# Editing a nanobody against a Vibrio adhesin domain

The target is a putative auto-transporter adhesin head GIN domain-containing protein from Vibrio.

Target sequence: MVARGESSGSVKGVNKELDALKYSCSNGKFEISTKAKVAIKDGYMFELANGSLTKLTLNGAQKVEITELAAKNFHLAVNGAGKSSLLGQVEHLSVSLNGAAQVDASALESQTGKVKVNGSGLVRLNVSSELNAKVNGSGRIEYIGEPKSLEAKVNGVGSISLMQ

Starting nanobody, numbered sequentially along the chain: QVQLQESGGGLVQAGGSLRLSCAVSGITDIITVMYWYRQAPGKQRELVAIINSGLRAYYADSAKGRFTISRDNTKNTVYLQMDNLKPEDTAVYYCNALVNFEHYWGQGTQVTVSS

Computed backbone of the complex, before any changes:
């Protein structure tokens, strides 16, 4: 699904999984959800471009690619085992990952990042000023950049480290 | 199988230029992001530049103003133009591609800048 400055989008996937998708567009904002607690099988991808997307929640096993993300604040919540790629530029990124999903925001330029991984998932991000990162469990947070403020806490056997 | 092959490395005098190429083969999907990394002897590998499918580029501070990343989506090839090279740019340069949510690495190409 692709968003531009006019709330446009495209969706890739199998037809039955597309039917489970709910979304809304208004005032240059676009919000995507599946039905609550409905597992979405693989085979669809979202692309968002040139839009003002400020929050996305993914419940299940979605595969999502967001291109040309341009926002002041953006929050991604992922509950499940999907994969996400985020590209573009934001000032403030917030990621909450619960489960075994992967979030790759290495091509999303962020000034500040606040990231929490609960479980065994992976978040990659690109942060220039501040990073607040927490892992509960065996997951990983990997970052690009040299943030001048870094707060990192690991509860369990996971890690928070530079992306290599 | 996805394969990445770097080329264009070599020996150059300080102040000189090199153009690196990385060709990606064995794919049927669009390459979402392409990266250049480098690793100097005794140092950790570090990011140099990123270019996405929309041709937006990001540069590490060490590369800004001197290096230019570009890509040719019809050839699935990424380039790194390196100008005004300095001895501290001596490293093995690696390309990386994000394809279908997975990262793939090349074998690397040596760049040596003599003073």
């Amino acid at each position: 699904m692709v968003a531009r400055g006019e709330s446009s989008g495209s969706v890739k996937g199998v037809n039955k999984e597309l039917d489970a998708l709910k979304y809304s567009c208004s005032n240059g904002k676009f919000e995507i959800s599946t039905k609550a607690k409905v597992a979405i099988k693989d085979g669809y991808m979202f692309e968002l471009a040139n839009g003002s997307l400020t929050k996305l929640t993914l419940n299940g096993a979605q595969k999502v690619e967001i291109t040309e993300l341009a926002a002041k604040n953006f929050h991604l919540a992922v509950n499940g085992a999907g994969k996400s790629s985020l590209l573009g530029q934001v000032e403030h990124l917030s990621v909450s990952l619960n489960g075994a999903a992967q979030v790759d925001a290495s091509a999303l330029e962020s000034q500040t990042g606040k990231v929490k991984v609960n479980g065994s998932g992976l978040v990659r991000l690109n942060v220039s000023s501040e990073l607040n990162a927490k892992v509960n469990g065996s997951g990983r947070i990997e970052y690009i950049g040299e943030p001048k403020s870094l707060e990192a806490k690991v509860n369990g056997v996971g890690s928070i480290s530079l992306m290599q | 199988q996805v394969q990445l092959q770097e080329s264009g490395g070599g020996l150059v005098q300080a102040g000189g230029s090199l153009r690196l190429s990385c060709a990606v083969s064995g794919i049927t999907d669009i390459i979402t992001v392409m990266y250049w990394y480098r690793q100097a002897p005794g140092k950790q590998r570090e990011l140099v530049a990123i270019i996405n499918s929309g041709l937006r580029a990001y540069y590490a501070d060490s590369a800004k103003g001197r290096f230019t990343i570009s890509r040719d989506n019809t050839k699935n090839t990424v380039y790194l133009q390196m100008d005004n090279l300095k001895p501290e740019d001596t490293a093995v340069y690696y390309c990386n591609a994000l394809v279908n949510f997975e990262h793939y690495w090349g074998q690397g190409t040596q760049v040596t800048v003599s003073s």

All structures and binding effects described here are computed, not measured.

1. What does p.His103Tyr do in the binder's CDR3, where histidine hydrogen-bonds to the target's Asp104? The design ranks better and becomes the parent sequence. Tyrosine keeps that bond, adds one to the target's Arg124 and rests against the arginine. Its hydroxyl can both donate and accept hydrogen bonds, which probably suits these oppositely charged partners.

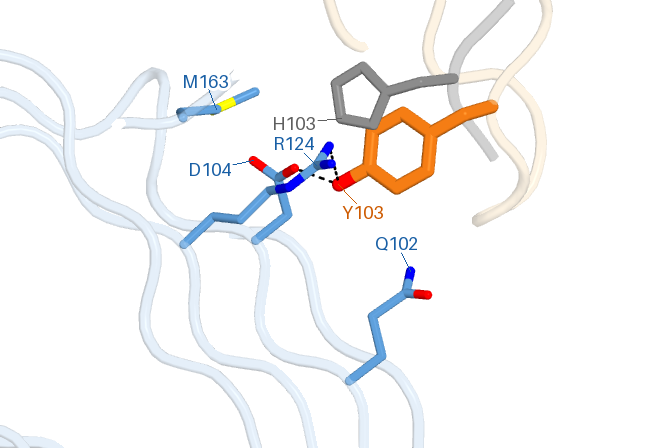
The p.His103Tyr site near target Gln102, Asp104, Arg124 and Met163, with the old side chain gray, the new one orange and target residues blue. Only one of the repeated predictions is pictured each time, with dashes for its possible hydrogen bonds; the text goes by what most predictions agree on, which may be fewer bonds.

2. What happens when p.Tyr103Phe removes the hydroxyl from the tyrosine bonded to target Asp104 and Arg124? The modelled interaction gets weaker, so tyrosine stays. Phenylalanine lies against both residues but bonds to neither, suggesting that the hydroxyl matters.

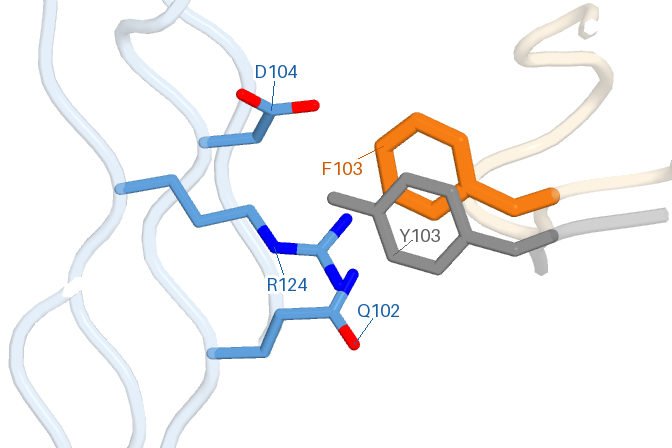
The p.Tyr103Phe edit beside target Gln102, Asp104 and Arg124.

3. In CDR1, the binder's Val33 sits against target Ala107; how does the slightly larger side chain of p.Val33Ile fare? It is predicted to be helpful and joins the parent sequence. Isoleucine touches the same alanine, while the binder's Ile50 gains contact with target Ile144 and Met163. Some hydrogen bonds elsewhere disappear, so the benefit may come from snugger nonpolar packing.

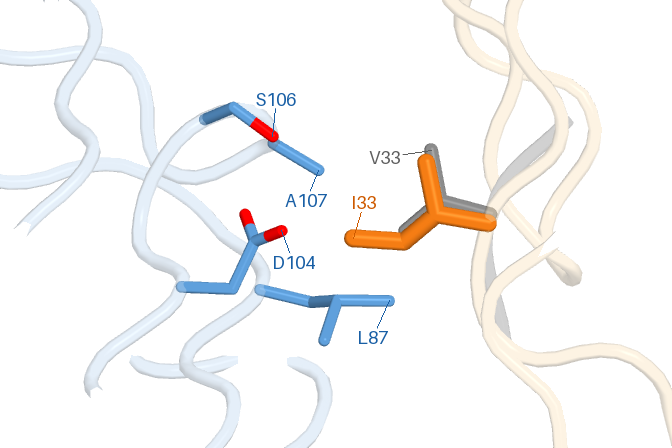
The p.Val33Ile edit with target Leu87, Asp104, Ser106 and Ala107.

4. The binder's Ser53, in CDR2, only grazes target Leu87, so what comes of p.Ser53Lys? The ranking is about the same, and serine is retained. Lysine forms salt bridges with target Glu47 and Glu65, but the binder's Tyr103 loses its bond to target Arg124. That loss, or the cost of ordering a flexible side chain, may cancel the gain.

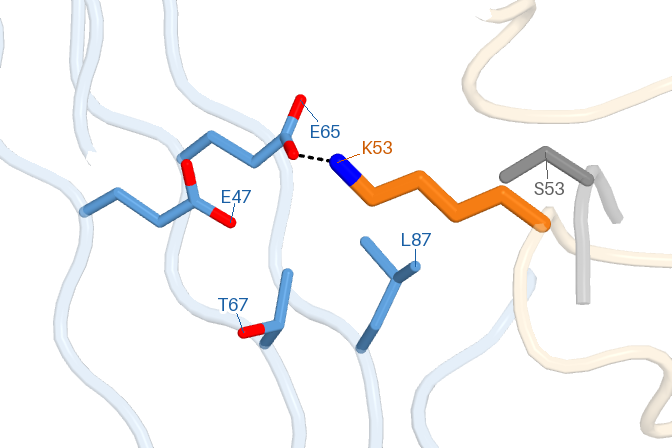
The p.Ser53Lys edit among target Glu47, Glu65, Thr67 and Leu87.

5. The binder's Tyr103 now leans on target Gln102 and Arg124 and bonds to Asp104 and Arg124; can a branched hydrocarbon, p.Tyr103Ile, do that job? The design ranks far worse and is dropped. Isoleucine scarcely reaches the arginine, apparently lacking both the length and the polar tip for this site.

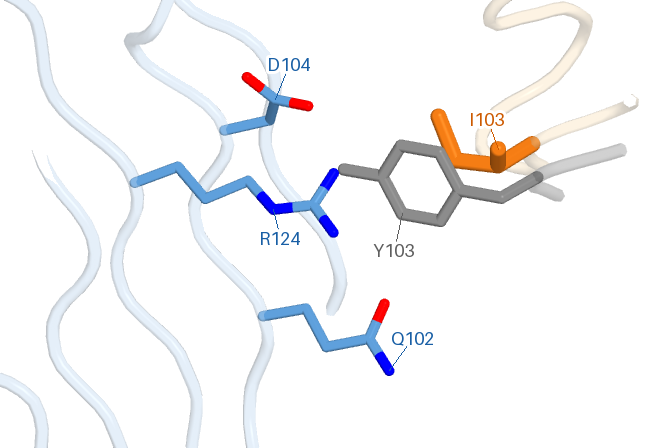
The p.Tyr103Ile edit facing target Gln102, Asp104 and Arg124.

6. What follows from p.Leu98Tyr, which enlarges a binder CDR3 residue lying against target Asp104? This edit is predicted to weaken binding, and leucine stays. Tyrosine contacts target Ser85 instead, and the binder's Leu47 and Ile50 lose target Met163. The ring may fit poorly where leucine sits.

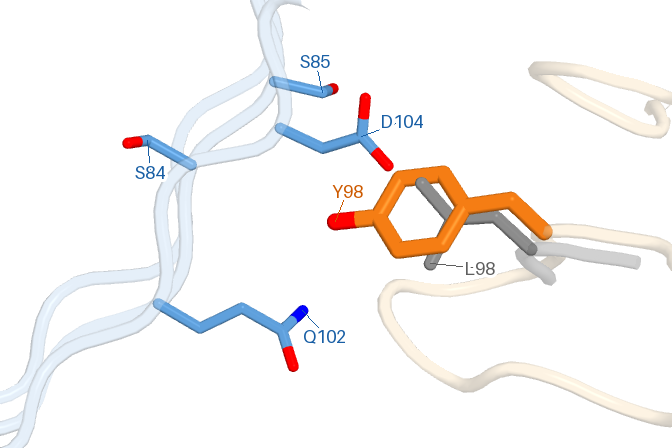
The p.Leu98Tyr edit near target Ser84, Ser85, Gln102 and Asp104.

7. Given that the binder's Tyr103 bonds to both target Asp104 and Arg124, how is the positive charge of p.Tyr103Lys received? The modelled interaction gets much weaker, leaving the parent sequence unchanged. Lysine ends up against the arginine without pairing with the aspartate, so repulsion probably compounds the loss of tyrosine's bonds.

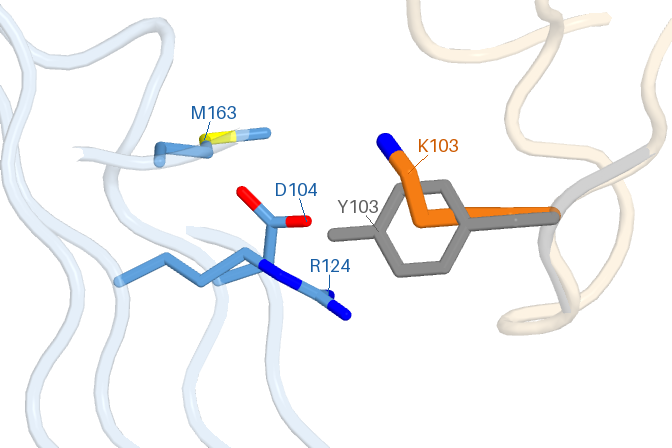
The p.Tyr103Lys edit with target Asp104, Arg124 and Met163, the old binder overlaid on the new pose.

8. How does a smaller, polar residue, p.Ile33Thr, serve where the binder's isoleucine meets target Ala107? It is predicted to be harmful and is not kept. Threonine only brushes target Leu87 and Ala107. Together with the valine result, this suggests that the position benefits from nonpolar bulk.

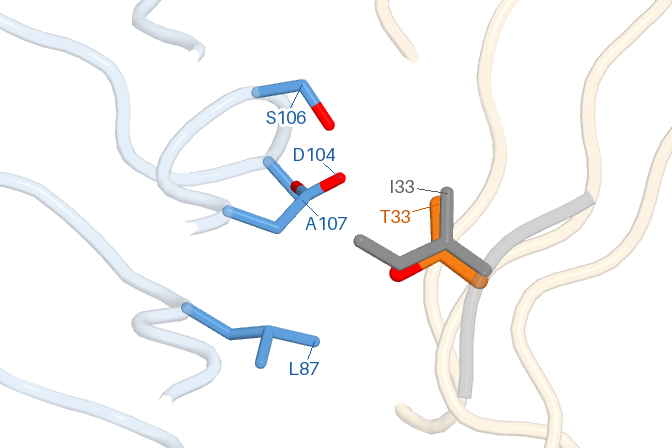
The p.Ile33Thr edit beside target Leu87, Asp104, Ser106 and Ala107.

9. What about the opposite exchange next door, p.Thr32Ile, where the binder's threonine bonds to target Glu65 and touches Leu87? This design ranks worse, so threonine remains. Isoleucine presses against the glutamate but has no hydroxyl to offer it, a likely cause of the decline.

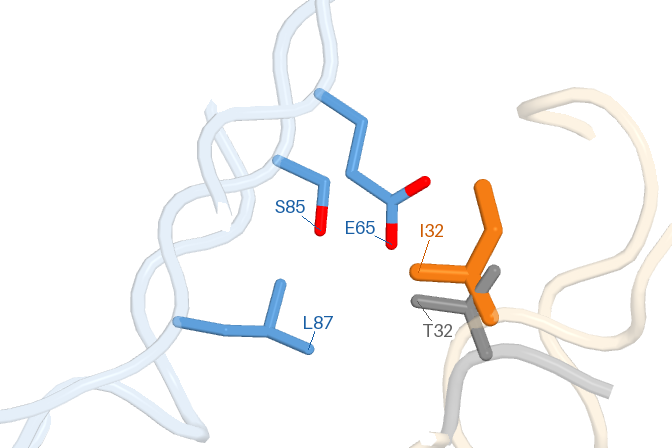
The p.Thr32Ile edit with target Glu65, Ser85 and Leu87.

10. Ile50 in the binder's CDR2 nestles against target Ser106, Ile144 and Met163; what does the ring of p.Ile50Phe change? The edit is predicted to be harmless, but brings no clear gain and is set aside. Phenylalanine keeps the serine and isoleucine contacts and trades the methionine for target Ala107. Either large nonpolar side chain seems able to cover this patch.

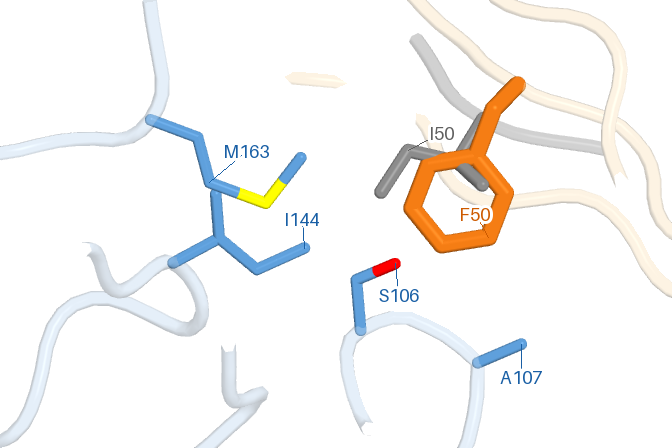
The p.Ile50Phe edit against target Ser106, Ala107, Ile144 and Met163.

11. With Ile33 now in the binder, what does p.Tyr103Phe do at the site formed by target Gln102, Asp104 and Arg124? It ranks far worse than the parent sequence and is discarded. The ring makes only glancing contact with these residues, as though it needs the hydroxyl to hold it in place.

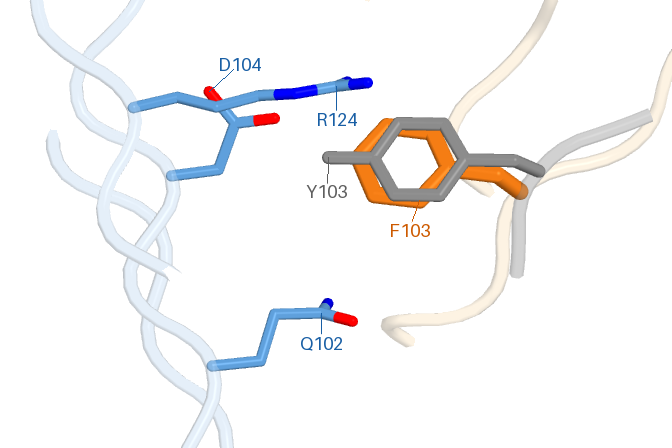
The p.Tyr103Phe edit in the Ile33 background, with target Gln102, Asp104 and Arg124.

12. The binder's Tyr58, in CDR2, touches and hydrogen-bonds to both target Glu109 and the backbone-presenting Ala107, so what results from p.Tyr58Glu? Predicted binding hardly moves, and tyrosine is kept. The new glutamate loses those bonds and sits against the like-charged Glu109. The contacts do not explain why this is tolerated.

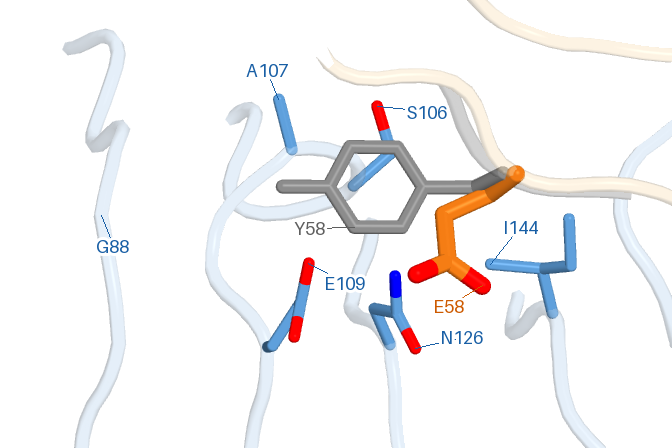
The p.Tyr58Glu edit near target Gly88, Ser106, Ala107, Glu109, Asn126 and Ile144.

13. Does charge matter at the binder's Asn52, a CDR2 residue resting on target Leu87, when p.Asn52Asp leaves its shape nearly intact? The edit is predicted to strengthen binding and enters the parent sequence. Aspartate keeps the leucine contact and adds target Ala107, while the binder's Tyr58 loses its bond to that alanine's backbone. No salt bridge appears, so the reason for the gain is unclear.

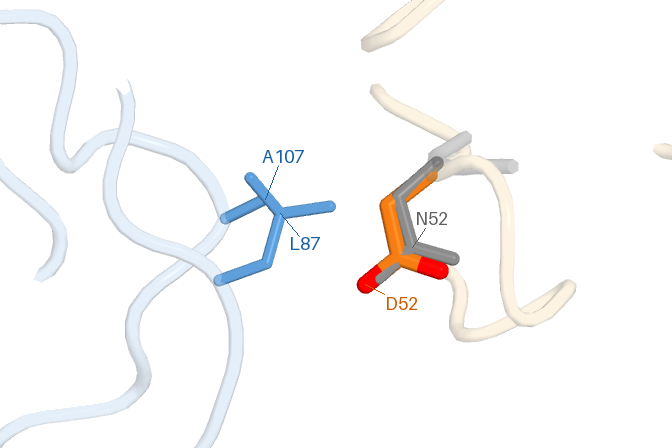
The p.Asn52Asp edit beside target Leu87 and Ala107.

14. With Asp52 in the binder, how does p.Tyr103Lys fare in place of the tyrosine that engages target Gln102, Asp104 and Arg124? The design ranks far worse and is rejected. The complex cannot be modelled with confidence, so no new contacts can be described. Lost bonds and repulsion from the arginine remain plausible causes.

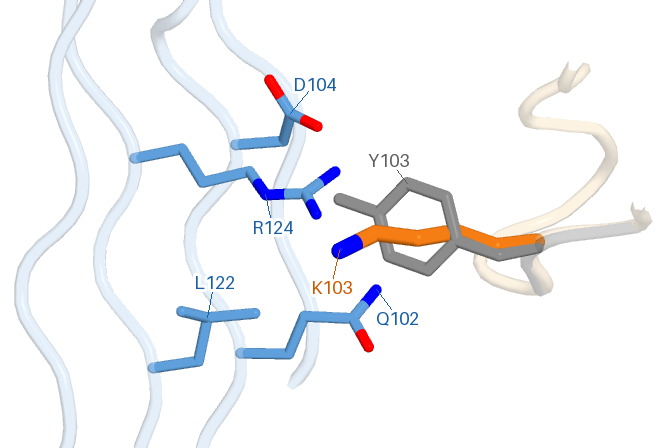
The p.Tyr103Lys variant laid onto the earlier design's pose, with target Gln102, Asp104, Leu122 and Arg124.

15. What does a bigger ring, p.Tyr59Trp, do at a binder CDR2 position that just skims target Ile144? The modelled interaction is essentially unchanged, and tyrosine stays. Tryptophan makes equally faint contact, so this position probably contributes little.

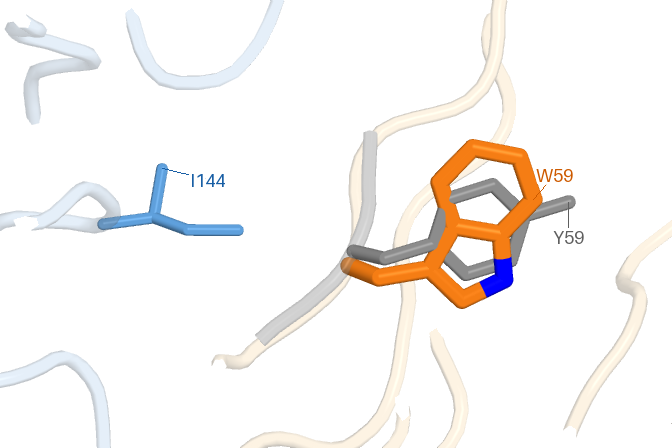
The p.Tyr59Trp edit near target Ile144.

16. What if p.Ile50Ala trims the binder side chain that covers target Ser106, Ile144 and Met163? The edit is predicted to be harmful, and isoleucine is retained. Alanine holds no lasting contact, and the binder's Leu47 loses a backbone hydrogen bond with target Met163. Since phenylalanine is tolerated, bulk seems to matter more here than exact shape.

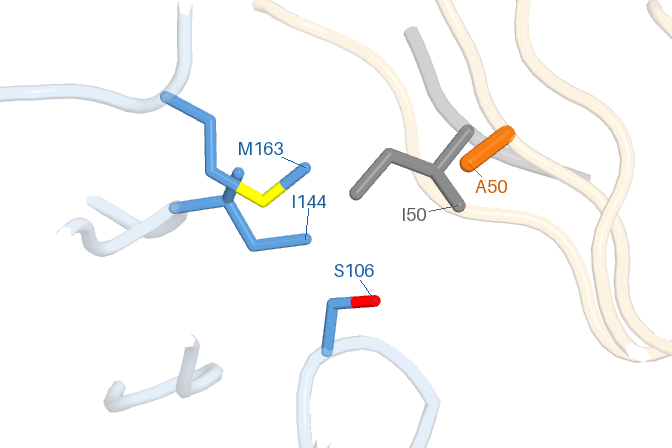
The p.Ile50Ala edit with target Ser106, Ile144 and Met163.

17. How does the binder respond to p.Leu98Gly, which removes the side chain lying on target Asp104? The modelled interaction gets much weaker, so leucine remains. Glycine makes no stable contact and may also loosen CDR3, while the binder's Leu47 loses its hold on target Met163. With tyrosine also unfavorable, the site appears to prefer leucine's intermediate size.

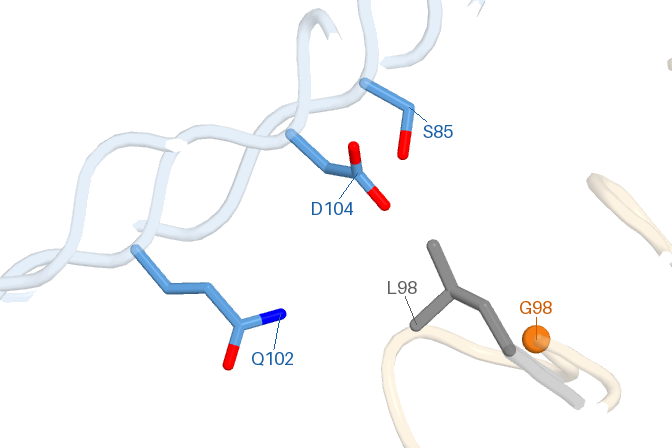
The p.Leu98Gly edit near target Ser85, Gln102 and Asp104.

The best design overall is design 13, carrying p.Val33Ile + p.Asn52Asp + p.His103Tyr. It ranks far better than the starting nanobody, and its interface is predicted with confidence.

Final sequence: QVQLQESGGGLVQAGGSLRLSCAVSGITDIITIMYWYRQAPGKQRELVAIIDSGLRAYYADSAKGRFTISRDNTKNTVYLQMDNLKPEDTAVYYCNALVNFEYYWGQGTQVTVSS

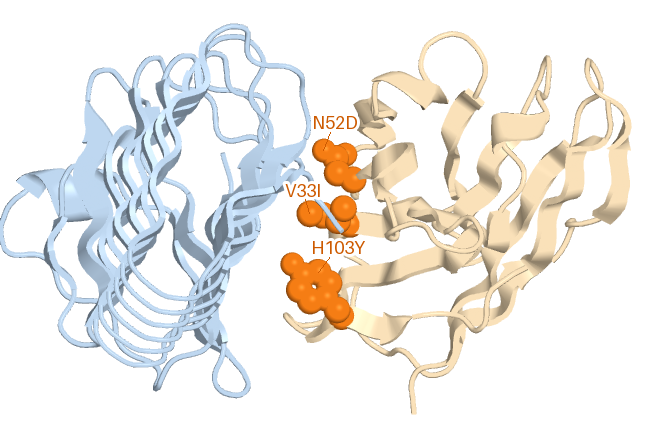
The whole final complex, with the target pale blue, the binder pale orange and the side chains that differ from the start as orange spheres.

What, then, does this target want from a binder? The predictions favor tyrosine at binder position 103, its hydroxyl bonding to target Asp104 and Arg124. They also favor leucine at 98 against target Asp104, threonine at 32 bonding to target Glu65, isoleucine at 33 against target Ala107, and a large nonpolar residue at 50 over target Ser106 and Ile144. Aspartate is preferred to asparagine at 52, for uncertain reasons.

Other modelled contacts go untested by any edit. The binder's Phe101 lies across target Lys63, Val64, Glu65 and Lys83, and its Asp29 and Glu102 form salt bridges with target Lys29 and Lys83, respectively. In the binder's framework, Tyr37 and Gln44 meet target Gln164, and Leu47 meets Met163.

The edits tried at binder positions 53, 58 and 59 make little predicted difference. The predictions argue against removing the hydroxyl at 103 or 32, placing a positive charge beside target Arg124, shrinking the nonpolar side chains at 33, 50 or 98, and enlarging 98 to tyrosine.